A binder for this putative adenylate kinase from Methanobacteriales faces a mixed surface, where greasy side chains lie among acidic ones. The chemical problem is to cover the former without stranding the latter away from water or a polar partner.

The target sequence: MSKNPKIIFITGTPGVGKSTIAIKLNEILSKKYNSVLFKLNEIAISNDLILGEDLEKGYKILNLPKIDEKLKELIKFNTSHNLMKIAIVEGHTSHFLSNPDKIIVLRLNPETLKERLEKRDYFLSKINDNLEVEALAICSSESYDLHGEKVNELDTTNLSIEDVVNKCLEIIIDDIHYPVGNIDFMEWFLK

The starting minibinder, 64 residues long: MTLKEFFERLAETADPPERFLLQQLLDYFSRRGIEEVDEDIEEIVRSVLETFDRLRERRKLKIS

The predicted pose of the binder on its target:
């Protein structure tokens, strides 16, 4: 019996496709491994861990320390009772949680991200904030500050869902490392 | 002042995420053949830092 599951965080700017990638990745992994997908927004909602809302920008304010506690409980439960071997934790703030084995930051060209965000029911200021967050690599810099070399960075621009998932499998199963710092969208911000 | 000297000065008082950003900016200008900092580049870099710090501050509110 494996004593510790491999814990993978998937993060990135809202709109880059984290949920789609995480769902497909878990479908593939569950065929050979007992994997479970944890979505942070669902944990927050189900456990009343939303502290409030920034009405100007439409952001939800999350109780991340309590979400981290609850996540650790769920991982322990699933390891013991369901023999889980891989935990996939998806959310744009997942990198603020503790003790991953690996983190995957999904990146997306800000022009493509803009097209995706415009299809959502977002305030314009929220769209602009997310584009700037992506262009300045904020999720990557936050992830690296907290977790160092556990962080992998993938440019998903012009890649199919299958291509991105295959790169995630390389990271998780084959221990391939895609270091932070090789994806540059600064030109979008500076024009 | 050289591009490298300018960014080394900024990094002296930067926290780790700011140092990450500064390295990205250094690489960006270096790839475009810029070797020296003028007033325009200095203003661009400070504007990027200001925006970066503002966005991080807003994100701290989401983390409490």
């Amino acid at each position: 019996m494996s004593k510790n599951p491999k814990i993978i965080f998937i993060t990135g700017t809202p709109g880059v496709g984290k949920s789609t990638i995480a769902i497909k990745l878990n479908e593939i992994l569950s065929k050979k491994y007992n994997s479970v997908l944890f979505k942070l927004n669902e944990i927050a909602i189900s456990n009343d861990l939303i502290l409030g809302e920034d009405l100007e920008k439409g952001y939800k304010i999350l109780n991340l320390p309590k979400i981290d506690e609850k996540l650790k409980e769920l991982i322990k439960f699933n390891t013991s009772h369901n023999l889980m071997k891989i935990a996939i934790v998806e959310g744009h703030t997942s990198h603020f949680l503790s003790n991953p084995d690996k983190i995957i930051v999904l990146r997306l060209n800000p022009e493509t991200l803009k097209e995706r965000l415009e299809k959502r029911d977002y305030f314009l200021s929220k769209i602009n904030d997310n584009l700037e967050v992506e262009a300045l690599a904020i999720c990557s810099s936050e992830s690296y500050d907290l977790h160092g070399e556990k962080v992998n960075e993938l440019d998903t621009t012009n890649l199919s869902i299958e291509d991105v998932v295959n790169k995630c499998l390389e990271i998780i199963i084959d221990d391939i490392h895609y270091p932070v710092g090789n994806i540059d969208f600064m030109e979008w911000f500076l024009k | 002042m050289t591009l490298k000297e300018f960014f080394e000065r900024l990094a002296e008082t930067a926290d780790p995420p700011e140092r990450f950003l500064l390295q990205q900016l250094l690489d960006y200008f270096s790839r475009r053949g810029i070797e020296e900092v003028d007033e325009d580049i200095e203003e661009i870099v400070r504007s990027v830092l200001e925006t970066f710090d503002r966005l991080r501050e807003r994100r701290k509110l989401k983390i409490s």

All structures and binding outcomes here are computed, and none has been checked by experiment. Each step edits the baseline, the best binder so far, and only improvements carry forward.

## Step 1: Position 63

What comes of tyrosine in place of Ile63, which rests against target Leu64 and Phe96? Predicted affinity is about the same. Tyrosine keeps both contacts, reaches target Thr93 and hydrogen-bonds to His92, with no clear net benefit.

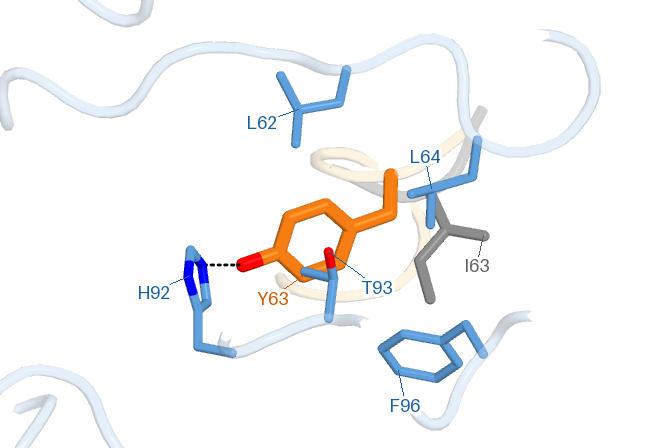
Tyrosine (orange) in place of Ile63 (gray), with target Leu64, His92, Thr93 and Phe96 in blue. Throughout, dashed lines are the polar contacts of just the one model drawn; a bond that most other predictions lack is treated as absent in the text.

## Step 2: Position 24

Binder Gln24 only grazes target Gly181, Ile183 and Met186, so what does leucine in its place do? It is predicted to stabilize the complex and joins the baseline. Leucine lightly touches target Ala137, Gly181 and Met186, while binder Phe20 gains contact with target Ser140. A nonpolar side chain probably suits these mostly nonpolar surroundings.

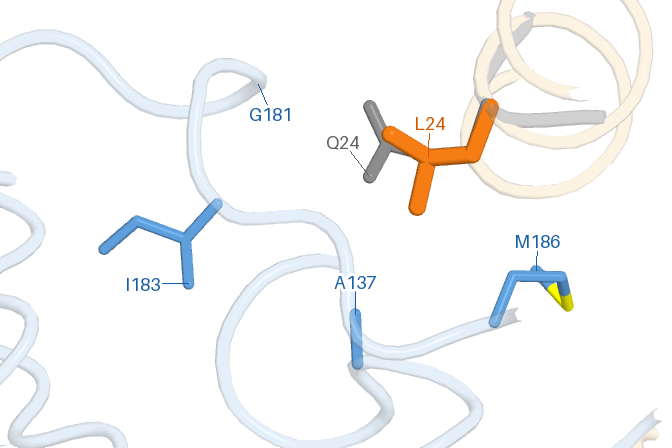
Leucine in place of Gln24, near target Ala137, Gly181, Ile183 and Met186.

## Step 3: Positions 58, 62 and 64

Binder Arg58 pairs with target Asp129, touches Tyr59 and lies near Lys57. Binder Lys62 also touches Tyr59 and, like Ser64, makes a backbone hydrogen bond to target Leu62. What about glutamine in place of both Arg58 and Ser64, with histidine in place of Lys62?

Predicted affinity is higher, and all three edits are kept. The backbone bonds persist, and histidine adds a hydrogen bond to target Asp54. That bond may help, as may relieving repulsion from target Lys57, but the effects cannot be separated.

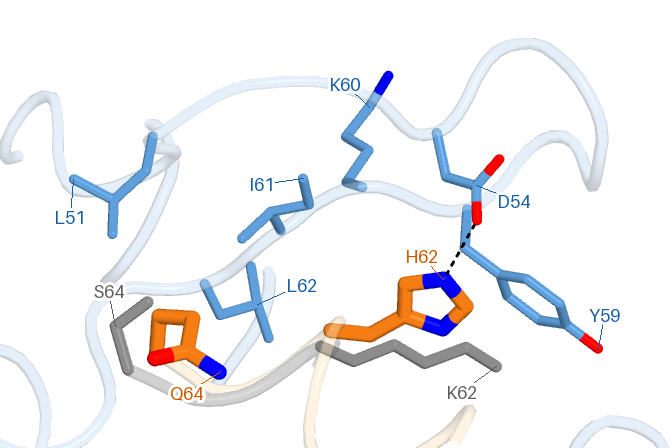
Histidine in place of Lys62 and glutamine in place of Ser64, beside target Asp54, Tyr59 and Leu62.

## Step 4: Positions 29 and 52

Binder Phe29 brushes target Leu190, while binder Phe52 lies against target Leu136, Ile138 and Ser141. How does leucine in place of Phe29 fare alongside valine in place of Phe52? Predicted affinity is lower. Leucine makes no lasting contact and valine misses Ser141, so the smaller residues may underfill the interface.

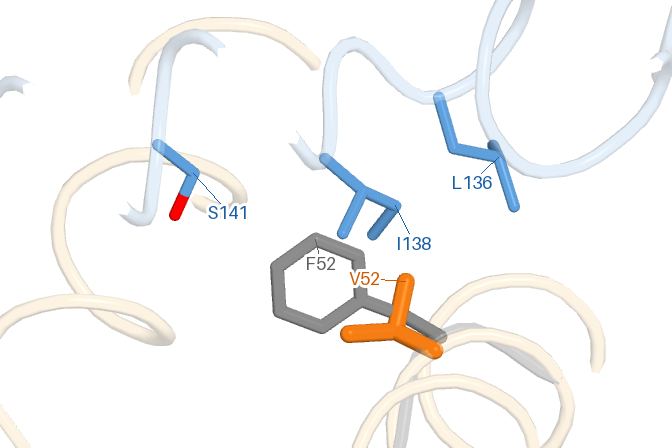
Valine in place of Phe52, beside target Leu136, Ile138 and Ser141.

## Step 5: Position 25

What about arginine in place of Leu25, which meets target Met186 from the second helix? It is predicted to destabilize the complex severely. Arginine forms a salt bridge with target Asp184, but binder Tyr28 loses target Met186 and Leu190. The charge likely disrupts a hydrophobic cluster.

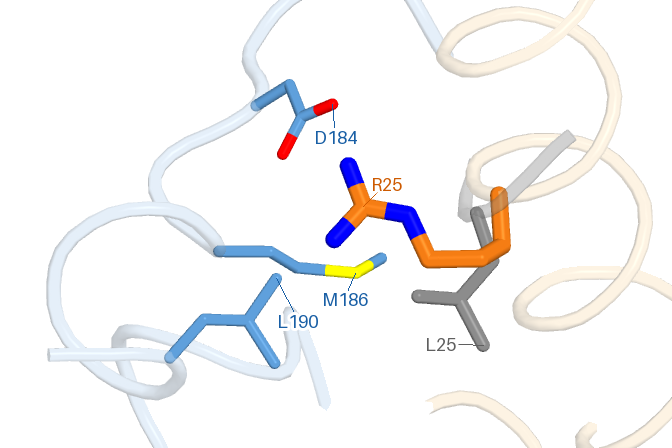
Arginine in place of Leu25, near target Asp184, Met186 and Leu190.

## Step 6: Positions 20 and 62

Binder Phe20 covers target Ser140, Ser141 and Val180, and binder His62 engages target Asp54, Tyr59 and Leu62. What follows from methionine in place of Phe20 and tyrosine in place of His62? Predicted affinity hardly moves. Methionine trades Ser140 for target Tyr144, and tyrosine preserves histidine's interactions.

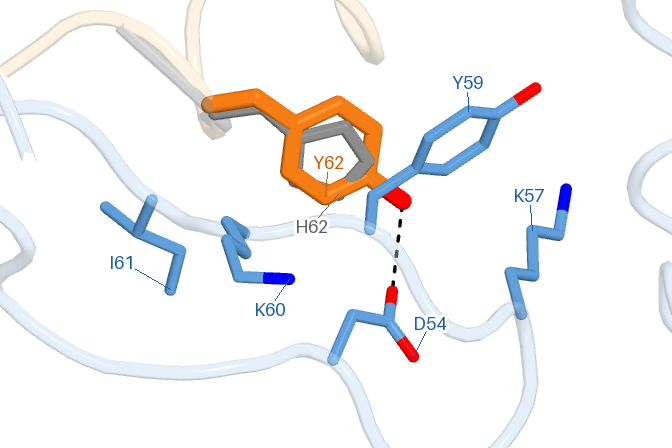
Tyrosine in place of His62, beside target Asp54 and Tyr59.

## Step 7: Positions 52, 55 and 64

Binder Phe52 and Leu55 share the patch around target Ile138, while binder Gln64 bonds to target Leu62. What happens with tyrosine in place of Phe52, phenylalanine in place of Leu55 and methionine in place of Gln64?

Predicted affinity is far lower. Tyrosine loses target Leu136 and Ser141, methionine's backbone bonds to target Lys60 instead, and binder His62 leaves target Asp54. Bulkier side chains may displace the third helix and tail, though no single edit can be blamed.

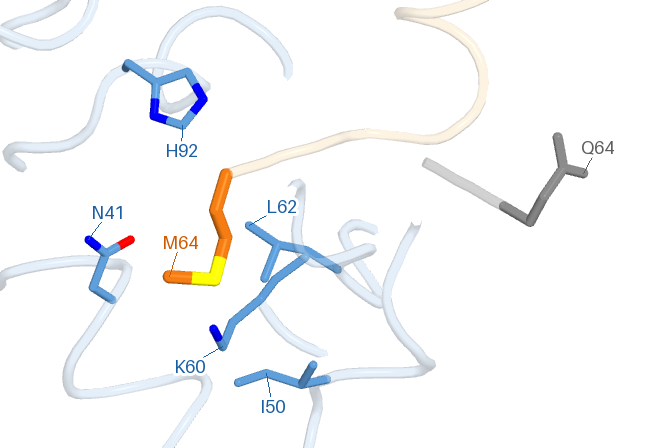
Methionine in place of Gln64, near target Ile50, Lys60 and Leu62, with the old binder overlaid on the new pose.

## Step 8: Positions 24, 32 and 62

Binder Leu24 skims target Met186, Arg32 pairs with target Glu187, and His62 bonds to target Asp54. What about lysine in place of Leu24, tyrosine in place of Arg32 and phenylalanine in place of His62? Together they are predicted to destabilize the complex. The salt bridge becomes a hydrogen bond, the Asp54 bond disappears, and lysine brings charge near Met186. Any of these could contribute.

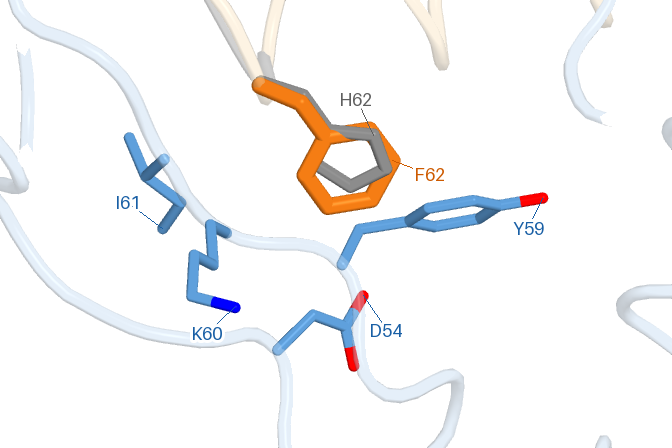
Phenylalanine in place of His62, beside target Asp54 and Tyr59.

## Step 9: Position 56

Binder Arg56 leans on target Ile138, so how does lysine in its place fare? Predicted affinity is lower. Lysine keeps the charge but has no steady partner on the target, suggesting that arginine's reach or shape matters.

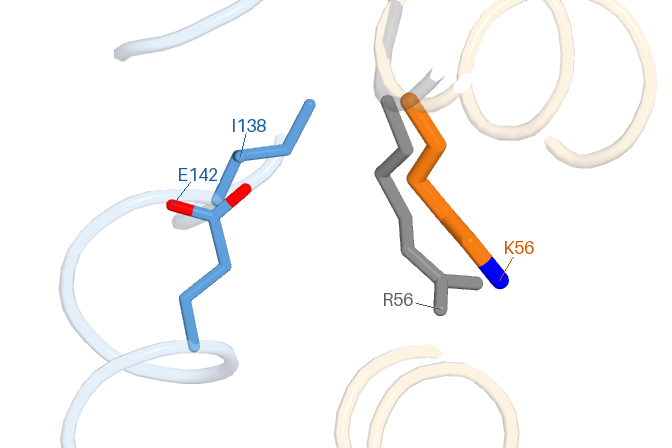
Lysine in place of Arg56, near target Ile138 and Glu142.

## Step 10: Positions 29 and 54

Binder Phe29 grazes target Leu190, and Arg54 forms a salt bridge with target Glu132. What comes of tryptophan in place of Phe29 and leucine in place of Arg54? Predicted affinity holds roughly level. Tryptophan also just brushes Leu190, and the salt bridge vanishes, hinting that it contributes little.

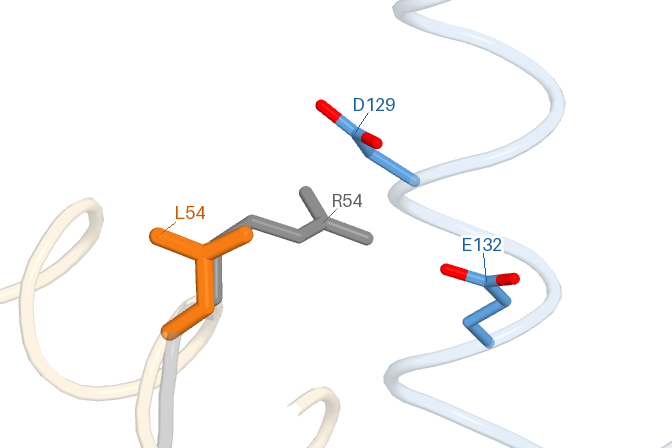
Leucine in place of Arg54, near target Asp129 and Glu132.

## Step 11: Positions 60, 62 and 63

Binder Lys60 has no regular target partner, His62 bonds to target Asp54, and Ile63 touches target Leu64, Thr93 and Phe96. What about arginine in place of both Lys60 and His62, with alanine in place of Ile63? The complex is predicted to be about as stable. The Asp54 bond goes and alanine retains only Leu64, so the contacts do not explain this tolerance.

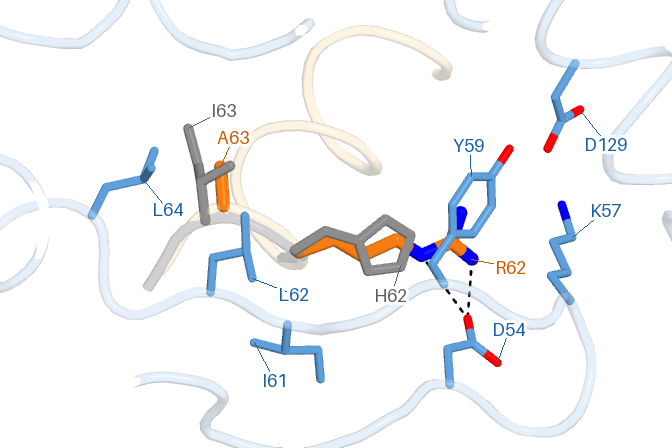
Arginine in place of His62 and alanine in place of Ile63, near target Asp54, Tyr59 and Leu64.

## Step 12: Position 62

What does tyrosine in place of His62, the partner of target Asp54 and Tyr59, do alone? Predicted affinity is essentially unchanged. Tyrosine adds contact with target Ile61 but otherwise seems to do the same job.

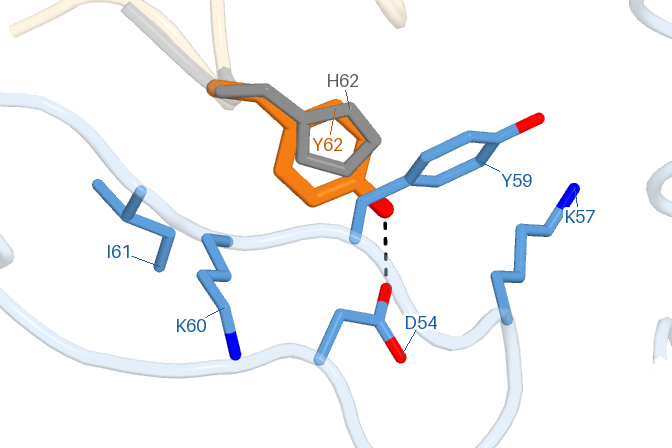
Tyrosine in place of His62, beside target Asp54, Tyr59 and Ile61.

## Step 13: Position 62 again

And arginine in place of His62, facing those same partners? Predicted affinity stays similar. A salt bridge replaces the hydrogen bond to target Asp54, while the Tyr59 contact and Leu62 backbone bond remain, perhaps explaining the tolerance.

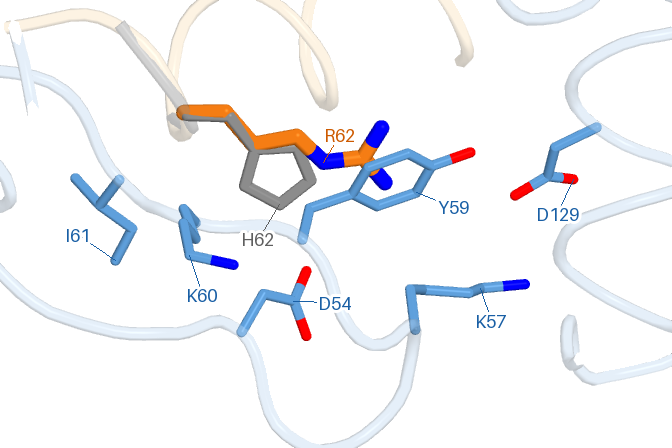
Arginine in place of His62, near target Asp54, Lys57 and Tyr59.

## Step 14: Positions 28, 63 and 64

Binder Tyr28 spans target Met186, Glu187 and Leu190. In the tail, Ile63 meets target Leu64, Thr93 and Phe96, and Gln64 bonds to target Leu62. What follows from glutamine in place of Tyr28, leucine in place of Ile63 and threonine in place of Gln64?

The trio is predicted to destabilize the complex. Leucine preserves its position's contacts, but glutamine keeps only Leu190 and threonine loses the backbone bond, making those two the likelier causes.

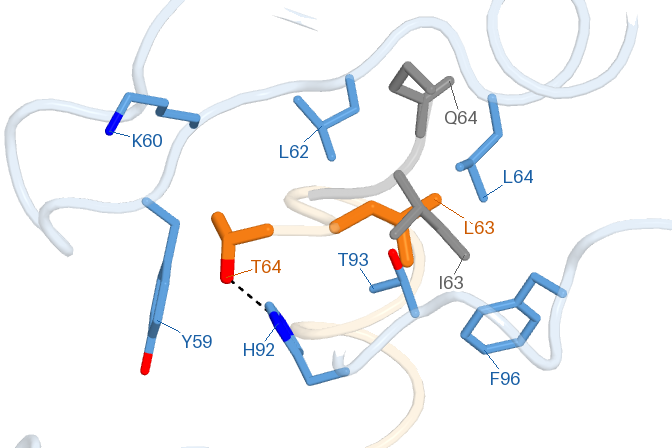
Threonine in place of Gln64 and leucine in place of Ile63, near target Leu62, Leu64 and Phe96, with the old binder overlaid on the new pose.

## Step 15: Positions 16 and 48

Binder Pro16 touches target Asp145, and Val48 touches target Phe189. What about glycine in place of Pro16 and threonine in place of Val48? Predicted affinity is higher, and both enter the baseline. Threonine keeps Phe189, glycine scarcely reaches Asp145, and binder Pro17 gains target Ser141. Glycine may let the second helix settle differently, but neither edit is tested alone.

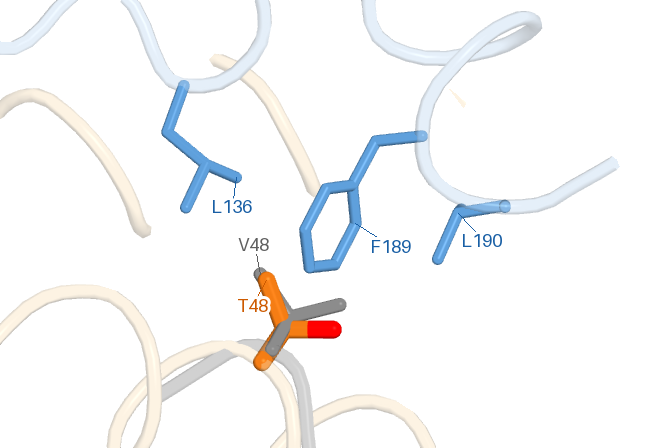
Threonine in place of Val48, near target Leu136, Phe189 and Leu190.

## Step 16: Position 51

How does isoleucine in place of Thr51, another neighbor of target Phe189, fare? Predicted affinity shows no clear change. Isoleucine keeps that contact while binder Phe52 loses target Ser141, so extra hydrophobicity here appears to buy little.

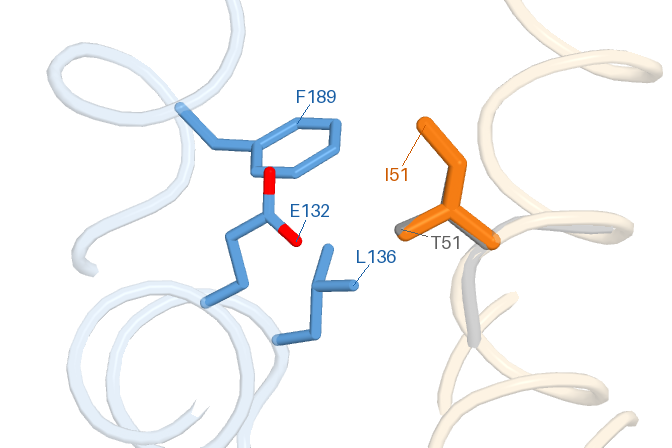
Isoleucine in place of Thr51, near target Glu132, Leu136 and Phe189.

## What this target wants

The best design combines the edits of steps 2, 3 and 15, with a confidently modelled interface and far higher predicted affinity than the start.

Its sequence: MTLKEFFERLAETADGPERFLLQLLLDYFSRRGIEEVDEDIEEIVRSTLETFDRLREQRKLHIQ

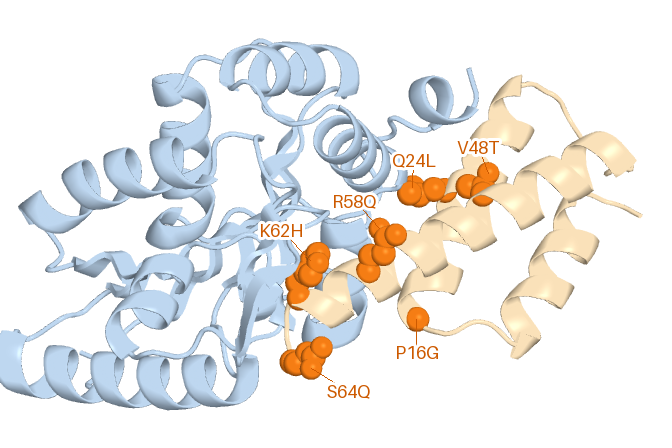
The final complex, with the target pale blue, the binder pale orange and the changed side chains as orange spheres.

The predictions favor hydrophobic packing from two binder helices: Phe20 on target Val180, Leu25 and Tyr28 around target Met186, and Phe52 and Leu55 around target Ile138. They prefer leucine to glutamine at binder position 24, and arginine to lysine at 56. Binder Arg31, Arg32 and Arg59 pair with target acids, while positions 62 and 64 hold target Leu62 through backbone bonds. Binder position 62 accepts histidine, tyrosine or arginine, and 63 also tolerates variety.

The predictions argue against arginine at binder position 25, even with a new salt bridge. More tentatively, since these edits come in groups, they discourage charge at 24, shrinking Tyr28, resizing Phe52 or Leu55, and disturbing the tail's backbone pairing.